Side-chain swaps in a minibinder against an RHS repeat-associated core domain-containing protein

The target is an RHS repeat-associated core domain-containing protein from Enterobacterales.

Target sequence, possibly a single domain: MHPDPIGLAGGINLYSYVPNPLSWSDPLGLKPCAPTGEFDRINVGKVYRVIRPDEDPLSGLFSLNPNNIKTAAGHVTSGSRSPSQFISATKDLSIAEKWTAKTGNRIVEIDLNKVPGGAIDISSPKGLDLLGNDFARRLAKGSAEVLFDAPVPAGAINIIK

Starting minibinder sequence: GPTLADRQLDAMAALAREIAYGHAGDAAYAEPNPDYDELFRLVDQHMRIVEAARARGREPDEDNPDYQRFLRRYRRLLRRRQ

Backbone model:
Amino acid sequence: MHPDPIGLAGGINLYSYVPNPLSWSDPLGLKPCAPTGEFDRINVGKVYRVIRPDEDPLSGLFSLNPNNIKTAAGHVTSGSRSPSQFISATKDLSIAEKWTAKTGNRIVEIDLNKVPGGAIDISSPKGLDLLGNDFARRLAKGSAEVLFDAPVPAGAINIIK
Amino acid sequence: GPTLADRQLDAMAALAREIAYGHAGDAAYAEPNPDYDELFRLVDQHMRIVEAARARGREPDEDNPDYQRFLRRYRRLLRRRQ
């Protein structure tokens, strides 16, 4: 039972003045209205992640804190200070290569065809508008960023550097 | 046209991309990156000043003492990277 204070299932807007990503009831197993429900998802193609040394792509990719539910803008602008449920990736390999050139961290390629639910596109024109935070828009656009809101299965992952 | 605040955010976002070690949202976990950490503190400072001014129907300007302190700190970061 999740304590979603905002009843998205009835078309009711998120009426609380605090942005609450979970405002819905699910007495009959209806689809939850997740904090990412308005963003488009990408379900085909490849995206790239520069992984931390502690990540093991052979086991899959997991968020740093699956229980800390943030908005996409909150994730992008708080970084490591408040880890969230999201896993970041980029649509643009050249961006990942610039980061790896600085640190030597590995790049993984993620095949979205093999990721249930795909990736959340926060860097399309629509995604940037939805972020609602001027700095978040700039960062997401600059990183060509997408987000996963569930673990990335090992079968979708290929280490490419 | 773009305000002073917008131009400053553009500059800080460009700098963030230049010095980042990884994805926005987890760039600081992999490696220590004190310039990136300081830049994000500067962004927080800037946005608080902008929000306070806009709450009073104004834009911040370079005569605002808080904004001057922000700019000195930001310029120090830029010089450190030269």

All structures and binding effects described here are computed rather than measured.

Trial 1. The model predicts that p.Ala24Pro strengthens the starting design's interface. Alanine at this binder loop position only grazes target His75, Val76 and Ser143, whereas proline rests against target Val76, Trp99, Leu139 and Ser143. Binder Phe40 also gains contact with target Gly79. The proline ring probably fills a largely nonpolar hollow while stiffening the loop. This variant becomes the current lead.

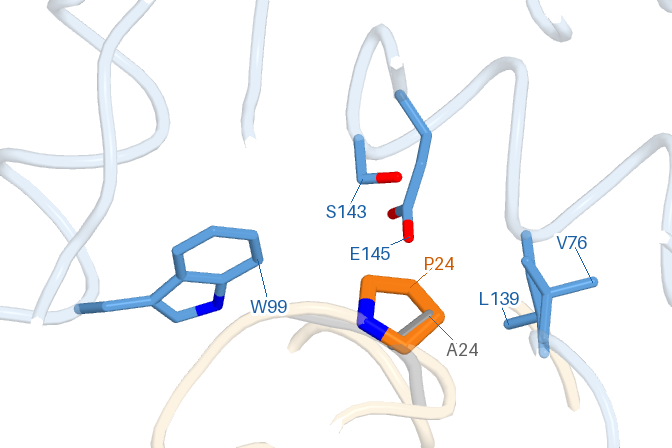
The p.Ala24Pro swap, with the old side chain in gray, the new one in orange, and target residues including Val76, Trp99 and Leu139 in blue. These views use one predicted model apiece and draw its polar contacts as dashes; the text counts only contacts that most of the models share.

Trial 2. Under p.His23Gly, predicted affinity falls far below that of the current lead. The loop histidine lies against target Arg49, Ser88, Ala89, Thr90 and Trp99 and hydrogen-bonds to the backbone of target Val50. Glycine merely brushes Trp99, the binder shifts, and its Arg17 and Ala20 lose backbone hydrogen bonds to target Lys102. The imidazole appears to anchor the loop, and His23 stays.

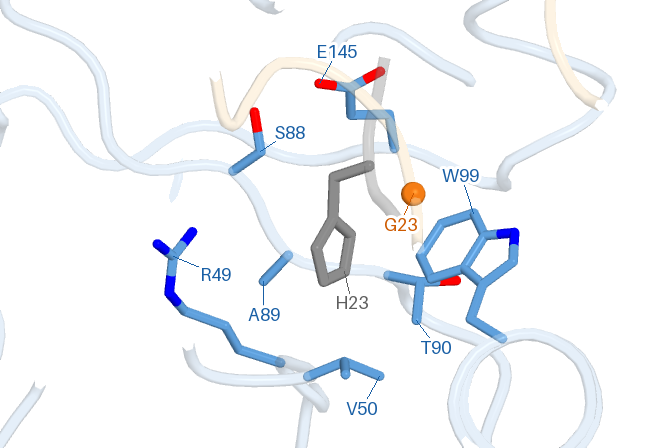
The p.His23Gly swap among target Arg49, Val50, Ser88, Thr90 and Trp99.

Trial 3. With p.Leu9Lys and p.Ile19Gln, the binder is expected to hold the target much less firmly. In the current lead's first helix, Leu9 lies against target Phe135 and Arg138, while Ile19 scarcely reaches target Lys102. The variant cannot be placed reliably on the target, so its contacts offer no explanation. Both swaps remove hydrophobic side chains, but neither can be singled out, and both are dropped.

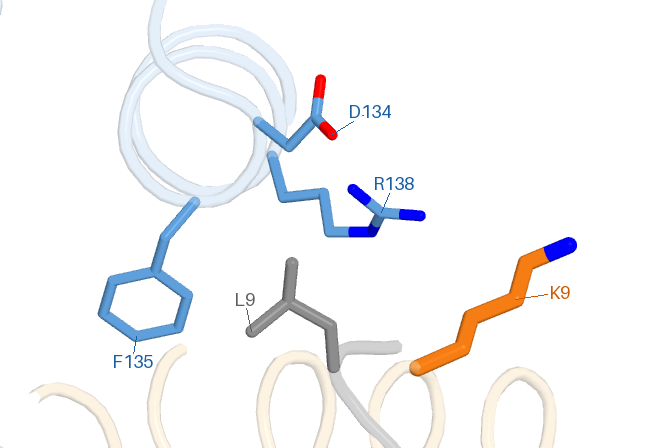
The p.Leu9Lys swap, overlaid on the earlier design's pose, with target Asp134, Phe135 and Arg138.

Trial 4. In the model, p.Asp10Gln greatly weakens the interface. Asp10, in the binder's first helix, forms a salt bridge with target Arg138. Glutamine still touches that arginine and hydrogen-bonds to it, and binder Phe40 gains contact with target Ser78. A neutral amide seems to be a poor substitute for the negative charge, so the current lead keeps Asp10.

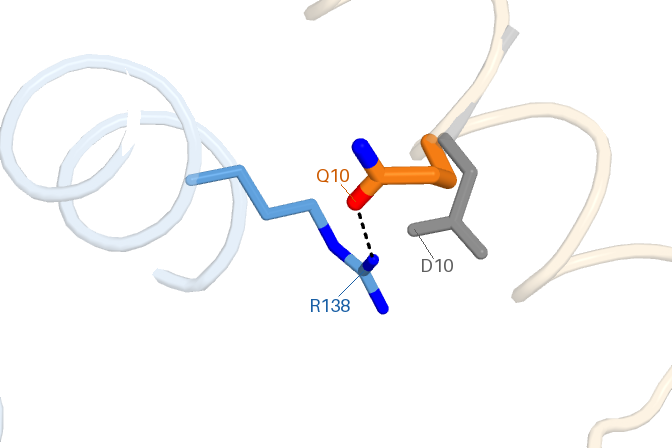
The p.Asp10Gln swap beside target Arg138, with the old binder overlaid on the new pose.

Trial 5. Under p.Ala20Gly, computed affinity moves sharply downward. This binder loop position loses its backbone hydrogen bond to target Lys102 and keeps no lasting contact. The binder shifts, and although its Met47 now reaches target Asp134, its His23 loses both target Arg49 and the hydrogen bond to target Val50. Since glycine offers the same backbone bonding groups as alanine, added flexibility is a plausible cause. The swap is discarded.

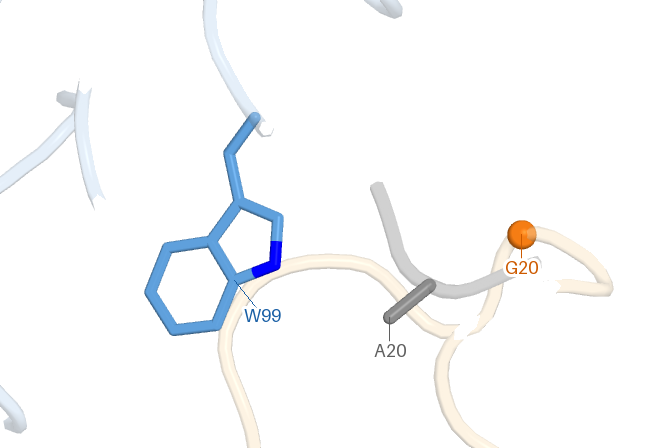
The p.Ala20Gly swap with target Trp99.

Trial 6. With p.Arg17Asp and p.Met47Gln, the binder is predicted to hold the target more firmly. Arg17, in the first helix, touches target Gly142 and makes a backbone hydrogen bond to target Lys102; aspartate instead forms a salt bridge with target Lys98. In the binder's second helix, Met47 only skims target Phe135, and glutamine has no persistent partner. An acid plausibly suits these target lysines better than arginine does, though neither swap is tested alone. Both enter the current lead.

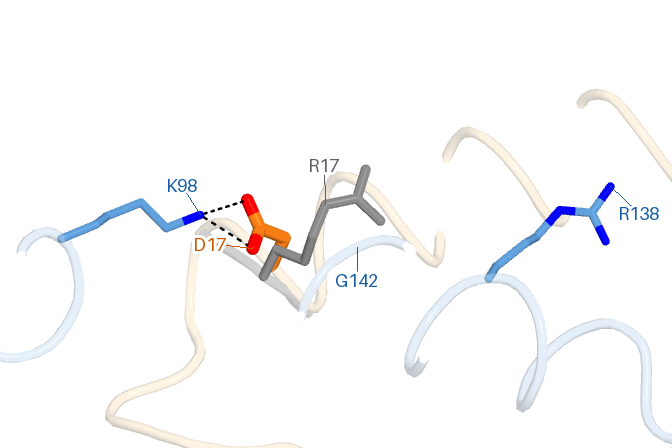
The p.Arg17Asp swap with target Lys98, Arg138 and Gly142.

Trial 7. The model indicates that p.Leu9Ile with p.Ile19Val weakens the interface. Binder Ile9 keeps leucine's contacts with target Phe135 and Arg138 and adds target Asp134, while binder residue 19 remains marginal to target Lys102. Elsewhere, binder Ala27 gains target Leu64, and binder Asp37 loses its hydrogen bond to the backbone of target Ser80. The local contacts do not explain the decline, and neither swap is kept.

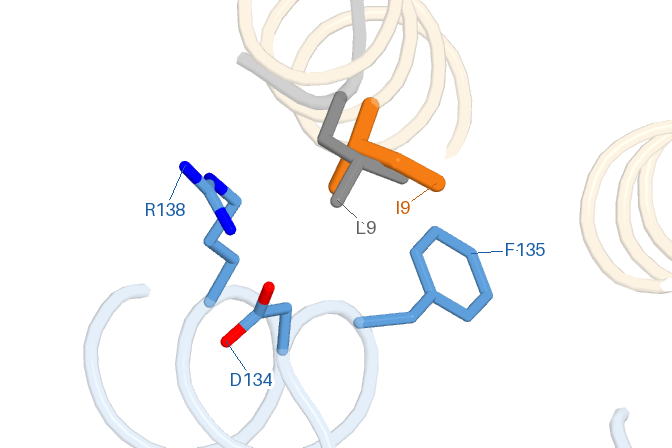
The p.Leu9Ile swap with target Asp134, Phe135 and Arg138.

Trial 8. Under p.Tyr21Pro and p.Phe40Leu, predicted affinity moves upward. In the binder loop, Tyr21 meets target Thr103, whereas proline also meets target Trp99 and Lys102. In the second helix, leucine keeps target Thr77 but gives up phenylalanine's contacts with target Gly79, Phe135 and Leu139. Binder Asp17 gains a hydrogen bond to target Trp99 and binder His23 settles against target Val50, while binder Ala13 and Glu18 lose contacts. A better-seated loop may outweigh the losses, but the credit cannot be divided. Both swaps are carried forward.

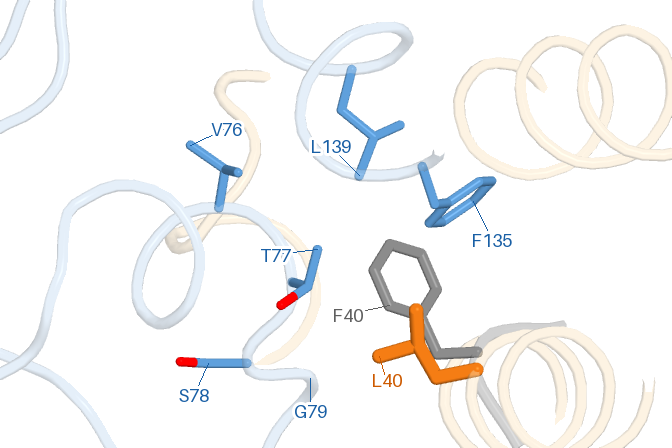
The p.Phe40Leu swap with target Thr77, Gly79, Phe135 and Leu139.

Trial 9. With p.His23Gly, now applied to the updated lead, the modelled binder holds the target far less firmly. Histidine's contacts with the target strands disappear, including the hydrogen bond to Val50, leaving a glancing touch on target Trp99. Binder Pro24 also loses target Val76, and binder Tyr29 moves from target Leu64 to Ser80. The additional loop proline apparently cannot compensate for the missing ring, and the swap is rejected.

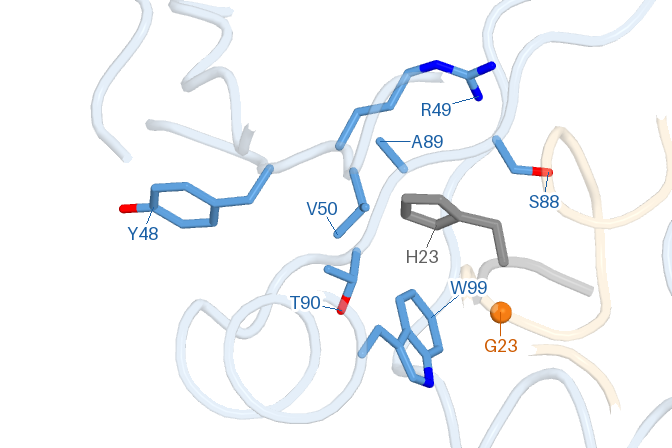
The p.His23Gly swap with target Tyr48, Arg49, Val50, Ser88 and Trp99.

Trial 10. According to the model, p.Gly25Leu weakens the interface. The loop glycine lies at the fringe of target His75, Val76 and Gly79. In a shifted pose, leucine makes a backbone hydrogen bond to target Arg49 and contacts target Ser88, Ala89, Thr90 and Trp99, all partners of binder His23 in the current lead. His23 loses Arg49 and bonds to the target backbone at Val76 instead of Val50. Leucine seems to compete for the histidine's site, so Gly25 stays.

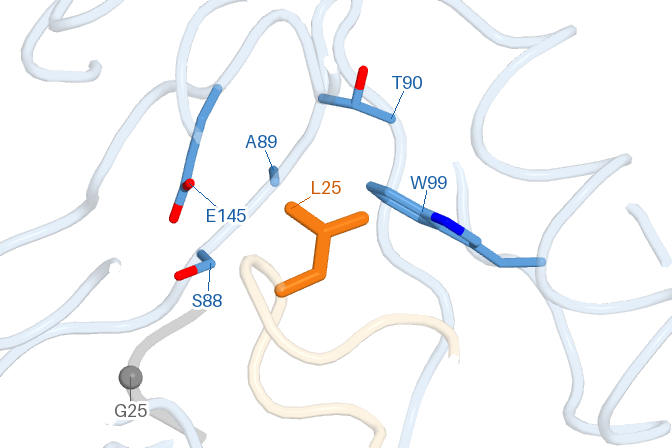
The p.Gly25Leu swap with target Ser88, Ala89, Thr90 and Trp99, the old binder overlaid on the new pose.

Trial 11. Under p.Leu40Asp and p.Arg41Glu, expected affinity declines. In the binder's second helix, Leu40 touches target Thr77 and Arg41 has no regular partner; both new acids form salt bridges with target Arg81. Despite these and new hydrogen bonds elsewhere, binder His23 loses target Arg49 and Val50 while gaining target Glu145. The new charge pairs may draw the binder away from its preferred seating. The current lead is unchanged.

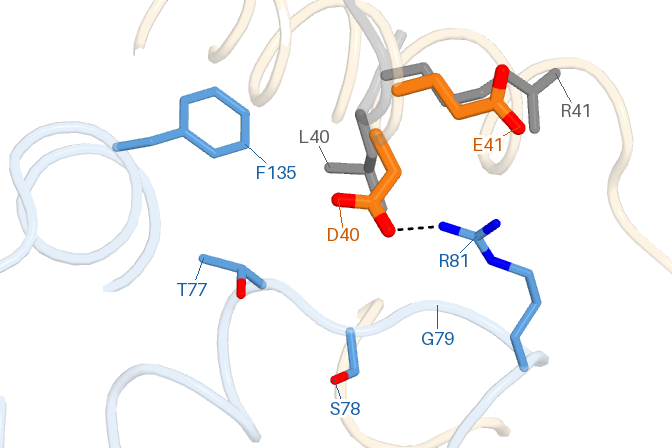
The p.Leu40Asp and p.Arg41Glu swaps with target Thr77, Gly79 and Arg81.

Trial 12. With p.Leu9Asp, the binder's predicted hold on the target loosens. Aspartate forms a salt bridge with target Arg138, but gives up leucine's contact with target Phe135 and sits near the like-charged target Asp134. Binder Met12 now reaches Phe135, and binder Arg54 pairs with Asp134. Lost nonpolar contact and charge repulsion probably outweigh these gains, and Leu9 is retained.

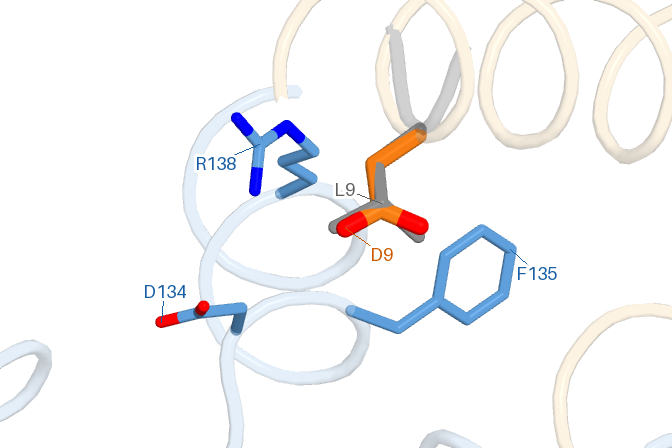
The p.Leu9Asp swap with target Asp134, Phe135 and Arg138.

Trial 13. The model predicts that p.Gly25Met weakens the interface. Where glycine makes only faint contacts, methionine leans on target Ser88, and binder Asp37 gains target Arg81. As with leucine at this position, binder His23 loses target Arg49 and its hydrogen bond to target Val50. Bulk here again appears to dislodge the histidine, and the swap is set aside.

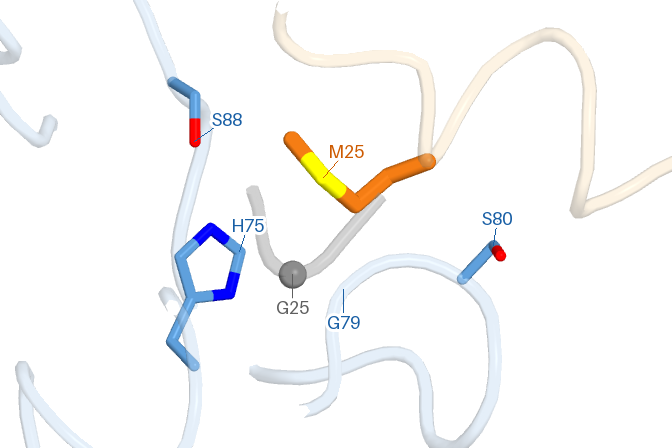
The p.Gly25Met swap with target His75, Gly79, Ser80 and Ser88, the old binder overlaid on the new pose.

Trial 14. Under p.Leu9Lys and p.Tyr29Phe, computed affinity drops steeply. Binder Lys9 forms a salt bridge with target Asp134 and still touches target Arg138, but loses target Phe135. In the binder loop, Tyr29 rests against target Arg52 and Leu64, whereas phenylalanine finds no stable contact. Either loss could matter, and new contacts between binder Asp26 and target Ser88 do not compensate. Neither swap is adopted.

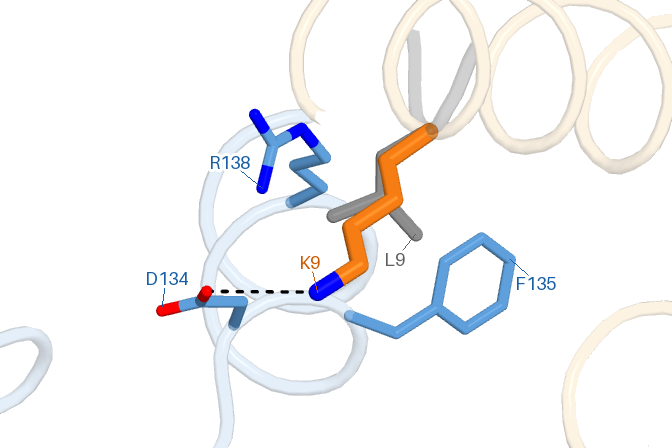
The p.Leu9Lys swap with target Asp134, Phe135 and Arg138.

Trial 15. With p.His23Trp and p.Tyr29Leu, the binder is expected to grip the target less firmly. Tryptophan keeps most of histidine's partners and adds target Glu145, but loses target Val50 and the hydrogen bond there. Binder Leu29 keeps target Leu64 but not target Arg52, which now pairs with binder Asp26. Binder Pro21 also loses target Thr103. The larger ring may fit less well, though the two effects cannot be separated. The current lead stands.

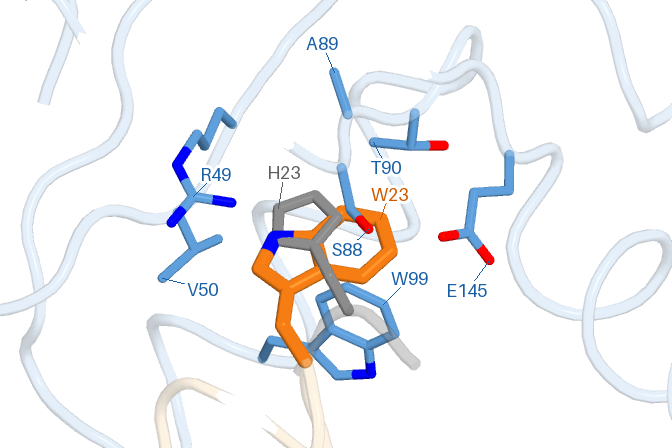
The p.His23Trp swap with target Arg49, Val50, Trp99 and Glu145.

Trial 16. In the model, p.His23Trp with p.Tyr29Met weakens the interface. This time tryptophan keeps the hydrogen bond to the target Val50 backbone, so loss of that bond cannot explain both tryptophan variants. Binder Met29 retains target Leu64 and loses target Arg52, binder Pro21 again loses target Thr103, and binder Pro24 loses target Val76 and Leu139. Crowding by the indole, removal of the tyrosine, or both may be responsible. Neither swap is kept.

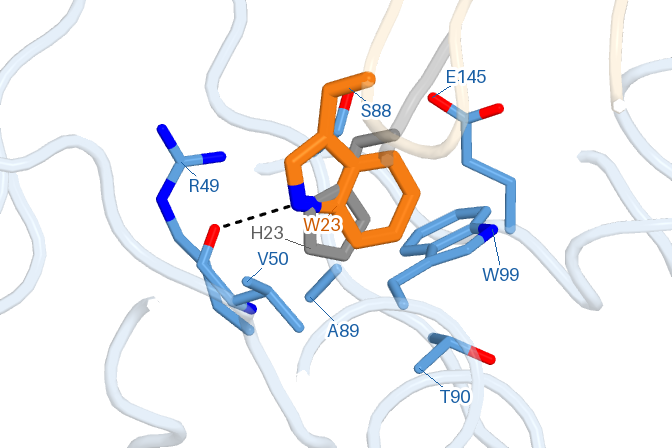
The p.His23Trp swap with target Val50, Ser88, Thr90 and Trp99.

The best design in the series is that of trial 8, which carries p.Arg17Asp, p.Tyr21Pro, p.Ala24Pro, p.Phe40Leu and p.Met47Gln. It ranks far above the start in the predictions, and its interface is modelled with confidence.

Final minibinder sequence: GPTLADRQLDAMAALADEIAPGHPGDAAYAEPNPDYDELLRLVDQHQRIVEAARARGREPDEDNPDYQRFLRRYRRLLRRRQ

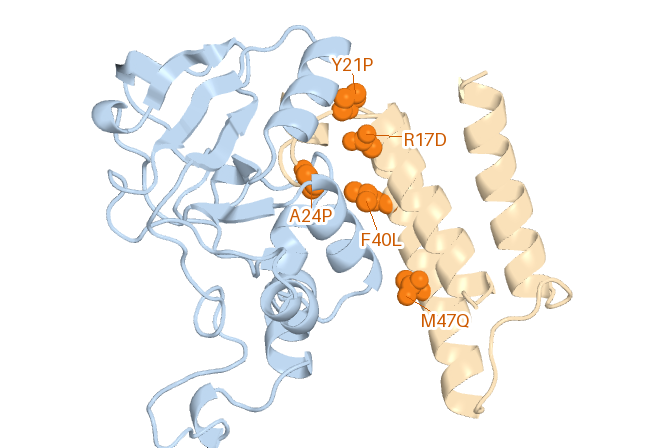
The whole final complex, with the target in pale blue, the binder in pale orange, and side chains that differ from the start as orange spheres.

The predictions favor a firm binder loop that seats His23 against target Arg49, Val50, Ser88 to Thr90 and Trp99. Around it, they favor Pro24 against target Val76 and Leu139, alanine over glycine at binder position 20, and glycine over bulky residues at 25. Binder Tyr29 meets target Arg52 and Leu64 and seems worth keeping, although it is never changed alone.

In the binder's first helix, the predictions favor nonpolar Leu9 against target Phe135 and acidic Asp10 opposite target Arg138. Binder Asp17, which pairs with target Lys98, is supported only together with Gln47, and binder Pro21 only together with Leu40. The predictions disfavor removing the His23 ring or placing a charge at position 9, and extra salt bridges do not rescue a variant in which that histidine is displaced.